The target is a TfoX N-terminal domain-containing protein from Bacteroidota, possibly just one domain of it. The site is a mostly helical surface edged by loops, and the binder is a nanobody, numbered sequentially along its chain.

Target sequence: MEYSEALKKYEELVAHFPAIQRKGKANPYTSLNGHMFSFLDKEARLSLRFSDEGQKEFMEKHNAPLSIQYGSVMRGYAVVPLDLQKDIEALKPYFAQSVAFISSLKPKPTTKKK

Starting nanobody: QVQLQESGGGSVQAGGSLRLSCVASGSIDSNFIIDWYRQAPGKQRELVAGILIKNIVFYGDFVKGRFTISRDNAKNTVYLQMDSLKPEDTAVYYCAAENGRYFRSGHTYWGHGTQVTVSS

The predicted pose of the binder on its target:
């Protein structure tokens, strides 16, 4: 998939979740409570973060690879296969699963002002 | 162990409204996604709406603003307000709870369903 097409699909996916804002310019991503949970890489591939259990199940069901960035395994992330990345309706529940997992984590103190 | 009980189904004329309720009990926590699905005769079950903690919501494409999902945390109840109903909305509506730590297929709890019938 070309990068511009992948970015448009990613924007469309995130737009279905009004409470989630897509951030970044050169490095598009989403976060909640200080935890990043999705991003689009330079090869136009979407990665989603799950629990360790959820990651394993997603990878087995979809034959999905680990997300590896700059030689490092991104813990809890799997690369969304191209067919699923193109299918926004099918991807919504997986995106929601990622949000639900992130919501279970302790918020990072990104607003420790006062 | 999660138990789900739907209510609020019934028969209405096209253009009418219904409000479905899903009461959840058992070991529900902030990891759970509460969804509505529907299944019409001869069709596959399809996503209607889902809601997470902090009222993060999402909808199936066919909803087009006609339905609104909401939650009352004090009552462990999720609502589906259905407006501008069409005969095509006739289906059994199911409440589902999914633990966000696991993939959907082994860890989804389902209610028994409630029938919605929309006559023309």
């Amino acid at each position: 998939m070309e990068y511009s097409e992948a970015l448009k699909k990613y924007e469309e996916l995130v737009a279905h979740f009004p409470a989630i804002q897509r951030k970044g310019k050169a490095n598009p991503y989403t976060s909640l409570n200080g935890h990043m949970f999705s991003f689009l890489d330079k090869e136009a591939r979407l990665s989603l973060r799950f629990s360790d259990e959820g990651q394993k199940e997603f990878m087995e069901k979809h034959n999905a690879p680990l997300s590896i960035q700059y030689g490092s395994v991104m813990r809890g992330y799997a690369v969304v296969p191209l067919d699923l990345q193109k299918d926004i309706e099918a991807l919504k529940p997986y995106f929601a699963q990622s949000v639900a997992f992130i919501s279970s984590l302790k918020p990072k103190p990104t607003t420790k002002k006062k | 162990q999660v138990q789900l009980q739907e209510s609020g189904g019934g028969s209405v004329q096209a253009g009418g409204s219904l409000r479905l309720s899903c009461v959840a009990s058992g070991s529900i926590d902030s990891n759970f996604i509460i969804d509505w699905y529907r299944q019409a005769p001869g069709k596959q079950r399809e996503l209607v709406a889902g809601i997470l903690i902090k009222n993060i919501v999402f909808y199936g494409d066919f909803v087009k603003g006609r339905f609104t999902i909401s939650r009352d945390n004090a009552k462990n109840t999720v609502y589906l307000q259905m407006d501008s109903l069409k005969p095509e909305d006739t289906a059994v509506y199911y409440c589902a709870a999914e633990n966000g730590r696991y993939f959907r297929s082994g860890h989804t709890y389902w209610g028994h369903g409630t029938q919605v019938t929309v006559s023309s």

However plausible they look, all structures and binding effects here are computed, not measured.

What affinity change is expected for the F58W, G100D variant? A large decrease, with no reliable pose. The binder's Phe58, in CDR2, rests on target Phe17 and Ala96, while Gly100, in CDR3, skims target Gln97, Ala100 and Phe101. Tryptophan may be too bulky, or aspartate costly to bury.

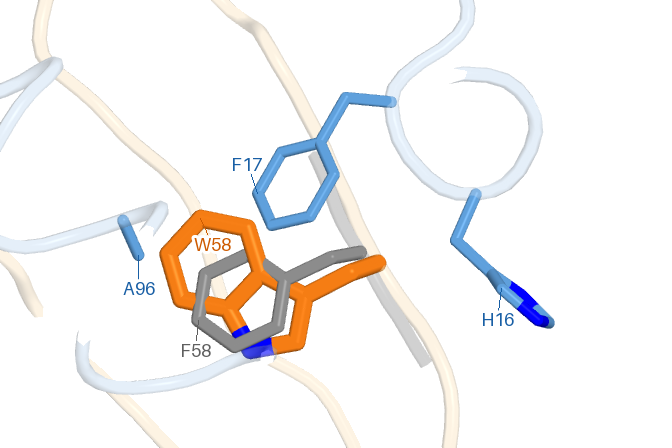
F58W overlaid on the earlier pose near target His16, Phe17 and Ala96, with the old side chain gray, the new orange and the target blue. In every panel, a dashed line is a polar contact in that particular model; the text goes by what most predictions agree on, which may be fewer bonds.

Would the binder be predicted to bind better or worse after L52I and F58Y? Much better, and both mutations are kept. In CDR2, Ile52 covers target Ala96, Val99 and Ala100 as leucine did, and Tyr58 still meets target Phe17 and Ala96. Unchanged contacts cannot explain the gain, though isoleucine may fit this nonpolar patch more snugly.

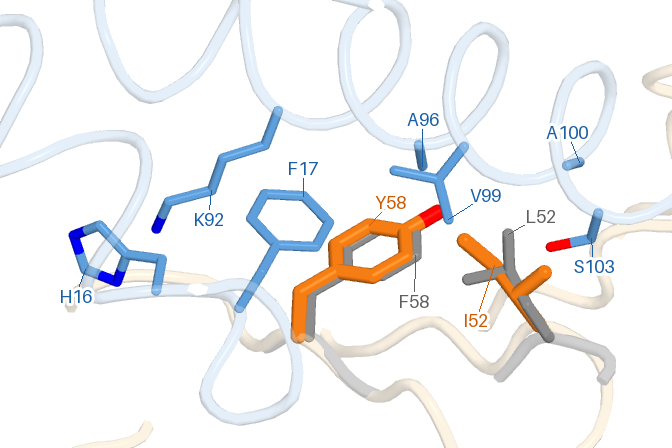
L52I and F58Y with target Phe17, Ala96, Val99 and Ala100.

Can you tell me whether G100A with R101F improves or worsens predicted binding? Worsens it. The binder's new alanine touches target Ala100. Replacing its Arg101 preserves a backbone hydrogen bond to target Ser51 and adds contacts with target Gly54 and Phe101, but loses the hydrogen bond to target Ser104. Perhaps the larger residue at 100 or the ring at 101 strains CDR3.

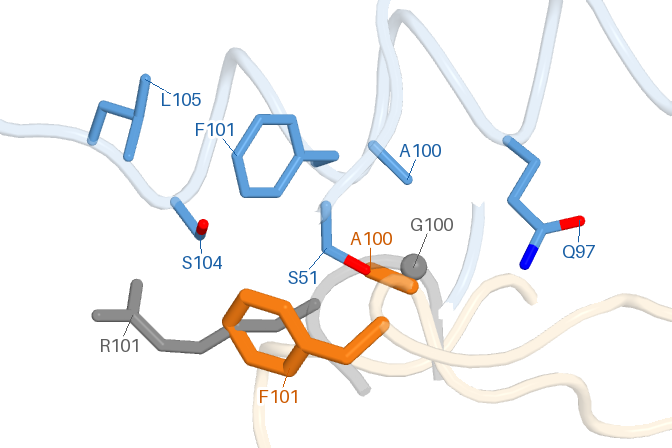
G100A and R101F with target Ser51, Ala100, Phe101 and Ser104.

What is the expected affinity change for I33T with F103R? A steep drop, and no dependable pose. The binder's Ile33, in CDR1, lies against target Ala96, Gln97 and Ala100, and its Phe103 against target Gly54, Glu57 and Gln97. Threonine may cover the alanines poorly, and a nearby glutamate does not guarantee that arginine fits.

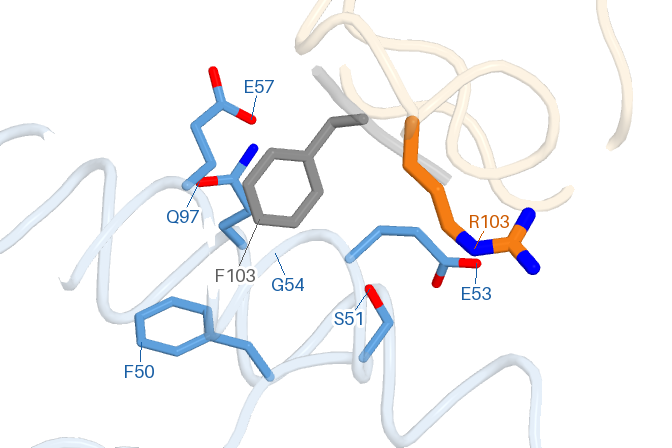
F103R overlaid on the earlier pose near target Gly54, Glu57 and Gln97.

Should the binder bind better or worse after Y58L and R101F? Far worse, by prediction, with its placement uncertain. It gives up the ring against target Phe17 and Ala96, along with the arginine reaching target Ser104. R101F still allowed a pose earlier, so suspicion falls on leucine, which is hydrophobic but lacks a flat aromatic face.

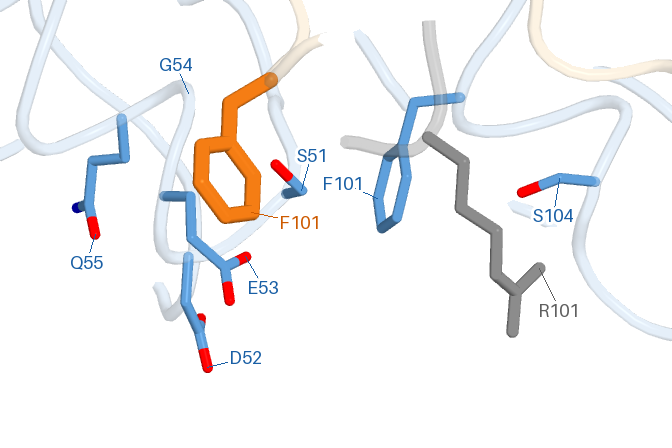
R101F overlaid on the earlier pose near target Ser51, Gly54 and Ser104.

Does I52G with R104L improve or worsen modelled binding? Worsens it greatly, leaving no convincing complex. Glycine removes the binder side chain covering target Ala96, Val99 and Ala100, probably leaving a gap. The binder's Arg104 bonds to target Glu57 through its backbone, which leucine could also do, so I52G is the likelier cause.

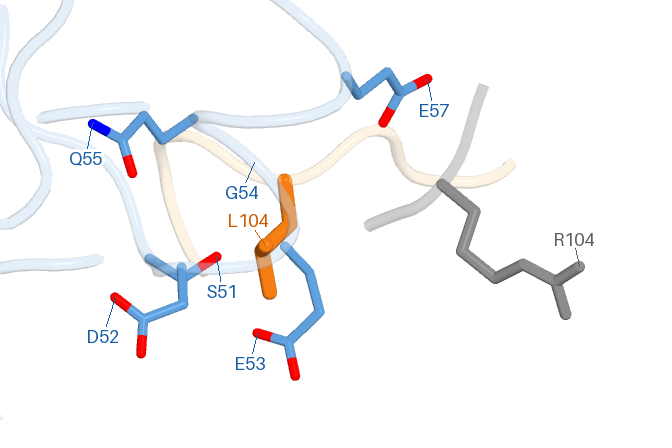
R104L overlaid on the earlier pose near target Glu53, Gly54 and Glu57.

What should happen to affinity with V57F and Y58I? A large predicted fall, with the pose unresolved. The binder's Val57 only brushes target His16, Phe17 and Pro18, and phenylalanine might crowd them. Isoleucine at 58, like leucine, takes away the ring facing target Phe17.

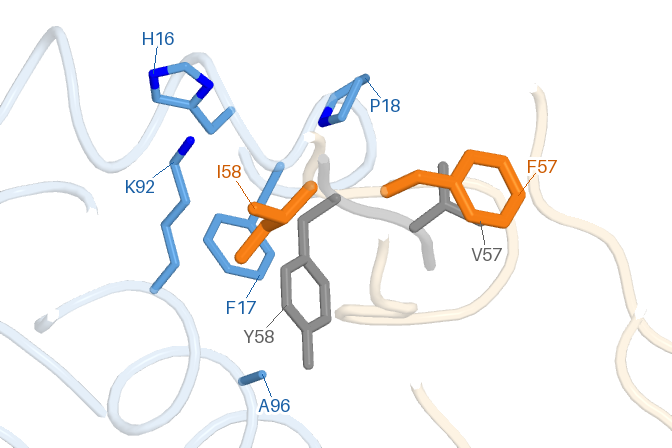
V57F and Y58I overlaid on the earlier pose near target His16, Phe17, Pro18 and Ala96.

Would you expect better or worse binding after Y102H and F103T? Better, in the model, and this becomes the best design so far. The binder's Tyr102 had no stable contact, whereas histidine touches target Glu53 and hydrogen-bonds to target Glu57 and Gln97. Where the binder's Phe103 lay against target Gly54, Glu57 and Gln97, Thr103 nestles among target Phe50, Gly54, Phe58 and Tyr94, bonding to the backbone of Gly54 and Phe58. A small side chain with a hydroxyl seems to suit this recess, though the mutations share the credit.

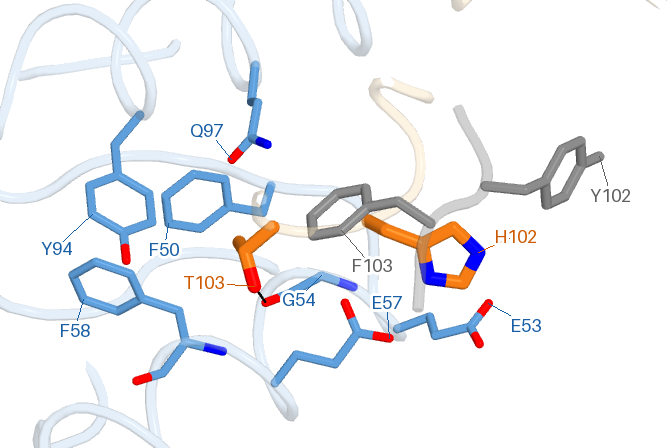
Y102H and F103T near target Phe50, Gly54, Glu57, Phe58 and Tyr94, with the old binder overlaid on the new pose.

Can you say whether R104S with G106E improves or worsens predicted binding? Improves it, so both carry forward. In CDR3, Arg104 had come to lie against target Pro93 and Gln97. Serine instead touches target Glu57 and bonds to it through the backbone, while the binder's His102 leaves target Glu53. Position 106 makes no lasting contact before or after. The smaller residue at 104 may let the loop settle more comfortably.

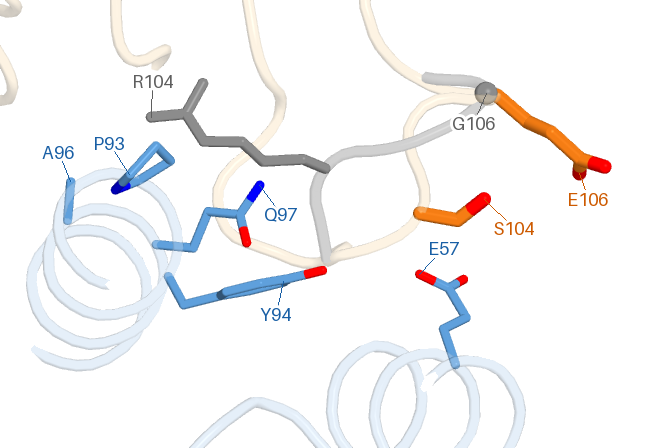
R104S and G106E with target Glu57, Pro93 and Gln97.

What affinity change is expected from Y59I and H107S? A large decrease. The binder's Tyr59, in CDR2, makes a backbone hydrogen bond to target Lys92, but isoleucine loses it and merely grazes target His16. The binder's framework Asp61 also moves from target Glu89 to His16, suggesting that this edge of the interface slips. In CDR3, H107S gives up only a faint contact with target Glu57.

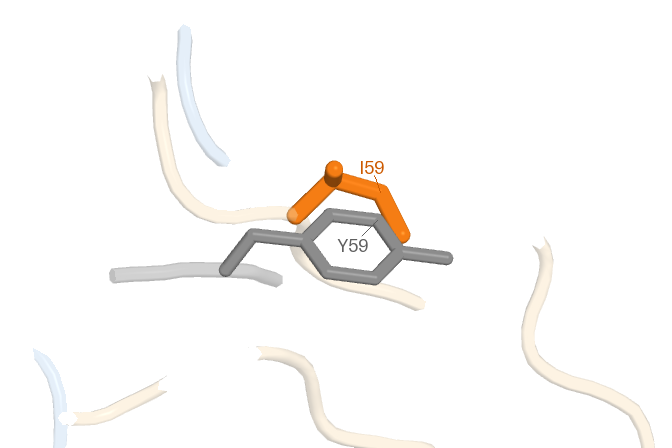
Y59I, with no target residue close enough to be drawn.

Is binding predicted to be better or worse after Y58R and R101T? Much worse, with no trustworthy pose. The binder's Tyr58 now touches target Lys92 as well as Phe17 and Ala96, so arginine would bring positive charge beside a lysine and a nonpolar patch. Threonine at 101 also cannot keep the salt bridge that arginine now makes with target Glu53.

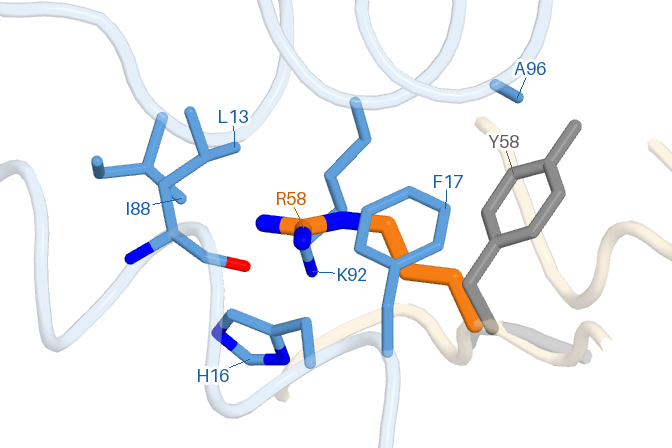
Y58R overlaid on the earlier pose near target Phe17, Lys92 and Ala96.

Does V57T with R101N improve or worsen modelled binding? Neither; it looks neutral, and the best design so far stands. The binder's Thr57 skims target His16, Phe17 and Pro18 as valine did. Its Asn101 loses the salt bridge to target Glu53 but retains the backbone bonds to target Ser51 and Gly54. The bridge therefore seems dispensable, which points toward Y58R in the previous variant.

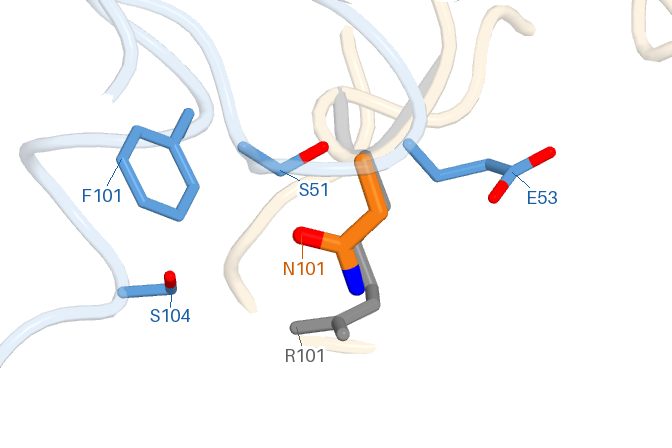
R101N with target Ser51, Glu53, Phe101 and Ser104.

What is the expected affinity change for Y58F with Y59K? A sharp decrease, and no credible placement. Phenylalanine keeps the ring that faces target Phe17. Lysine, however, replaces the aromatic residue whose backbone holds target Lys92, and may disturb that strand or repel the like charge.

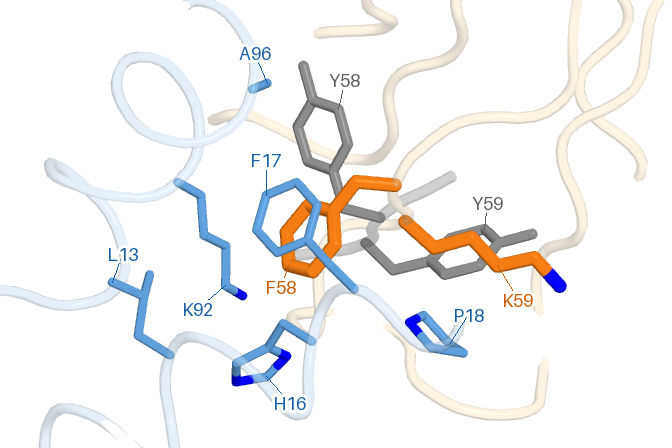
Y58F and Y59K overlaid on the earlier pose near target Phe17, Lys92 and Ala96.

Would the binder bind better or worse after Y58F and Y59F? Neither, the prediction is similar, so the tyrosines stay. The binder's Phe58 keeps target Phe17 and Ala96 but loses Lys92, its Phe59 preserves the backbone bond to Lys92, and its His102 regains target Glu53. Only position 59 differs from the previous variant, which pins that drop on lysine. Neither hydroxyl seems essential, hinting that L52I drove the earlier gain.

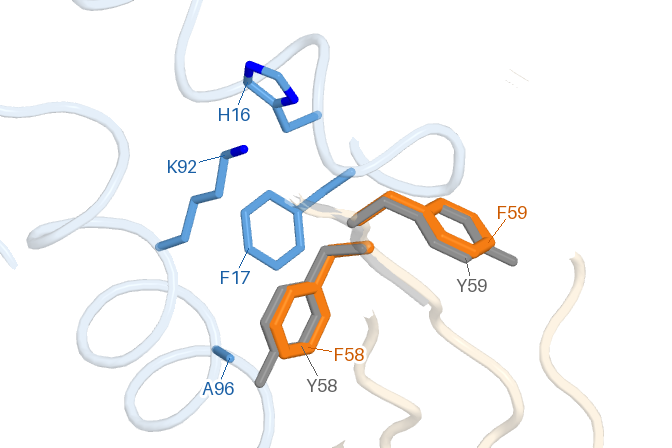
Y58F and Y59F with target His16, Phe17, Lys92 and Ala96.

Can you tell me whether H102R with T103F improves or worsens predicted binding? Worsens it. The binder's Arg102 trades histidine's hydrogen bond to target Glu57 for a salt bridge to Glu53. Its Phe103 loses threonine's hydrogen bonds and its contacts with target Phe50, Phe58 and Tyr94, presumably being too large for the recess. The binder's Ser104 also stops resting on target Glu57.

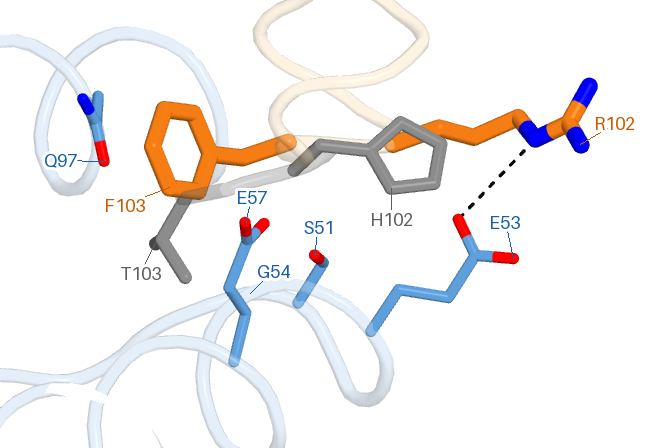
H102R and T103F near target Glu53, Gly54, Glu57 and Gln97, with the old binder overlaid on the new pose.

What affinity change is expected for N31I with F32R? An increase, and both CDR1 mutations are adopted. Position 31 goes from brushing target Ala100 to no stable contact. The binder's Phe32 had none either, but arginine stretches along target Ala100 and Ser104 and hydrogen-bonds to target Ser103, which the binder's Ile53 now touches too. A long side chain with a polar tip probably suits this serine-rich end of the helix.

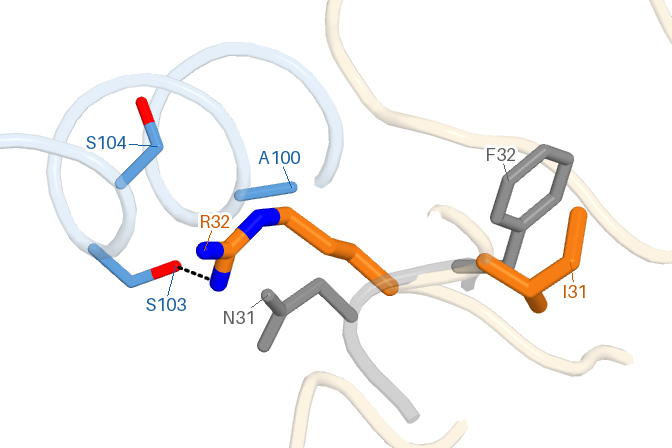
N31I and F32R with target Ala100, Ser103 and Ser104.

Should binding be better or worse after R32F and H102Y? Worse, the model suggests. The binder's Phe32 gives up arginine's contacts with target Ala100, Ser103 and Ser104. Its Tyr102 touches target Glu53 and Glu57 but lacks histidine's hydrogen bond to Glu57. Either lost polar contact could account for the decline.

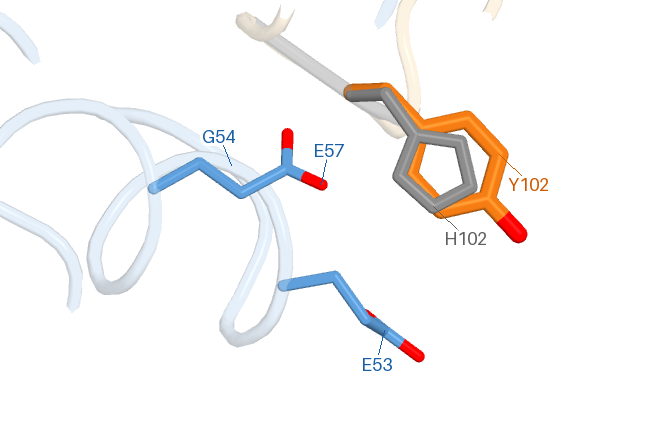
H102Y with target Glu53, Gly54 and Glu57.

Does R101P with T103I improve or worsen predicted binding? Worsens it. The binder's Pro101 retains the backbone bonds to target Ser51 and Gly54 and touches Glu53. Its Ile103 occupies threonine's recess but cannot hydrogen-bond to the backbone of target Gly54 and Phe58. The missing hydroxyl is a likely cause, although proline may also constrain the loop.

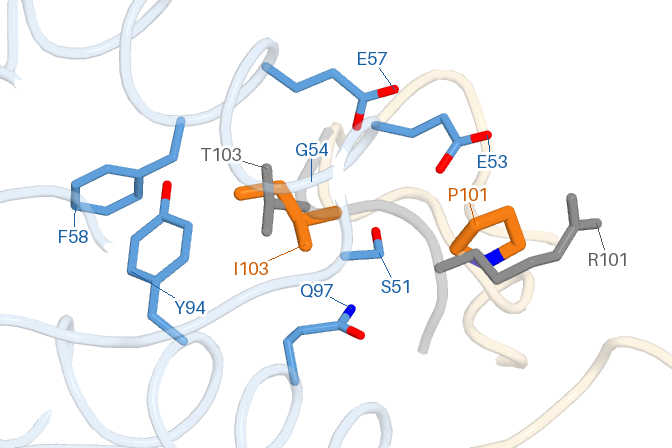
R101P and T103I with target Ser51, Gly54, Phe58 and Tyr94.

The best design overall carries N31I, F32R, L52I, F58Y, Y102H, F103T, R104S and G106E. It is predicted to bind far better than the starting nanobody, with a confidently modelled interface.

Final nanobody: QVQLQESGGGSVQAGGSLRLSCVASGSIDSIRIIDWYRQAPGKQRELVAGIIIKNIVYYGDFVKGRFTISRDNAKNTVYLQMDSLKPEDTAVYYCAAENGRHTSSEHTYWGHGTQVTVSS

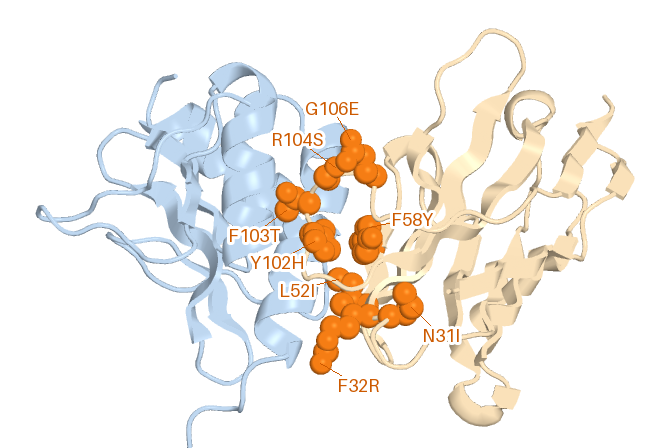
The final complex, with the target pale blue, the binder pale orange and side chains that differ from the start as orange spheres.

So what does this target want? Mutations came in pairs, so most individual preferences are inferences. The predictions favor isoleucine at binder positions 33 and 52, covering the nonpolar helix face around target Ala96 and Ala100. They favor tyrosine or phenylalanine at binder positions 58 and 59, the first against target Phe17 and the second holding target Lys92 through its backbone.

Elsewhere they favor well-placed polar groups: binder Arg32 reaching target Ser103, binder His102 and a small Ser104 at target Glu57, and binder Thr103 bonding within the recess by target Gly54 and Phe58. Binder position 101 seems to work mainly through its backbone and tolerates asparagine.

The predictions argue against trimming the side chains at binder positions 33 and 52, putting aliphatic or positively charged residues at 58 or 59, or giving up the hydroxyl at 103. Tryptophan at 58 and anything larger than glycine at 100 also look risky, and a salt bridge to target Glu53 appears to offer little.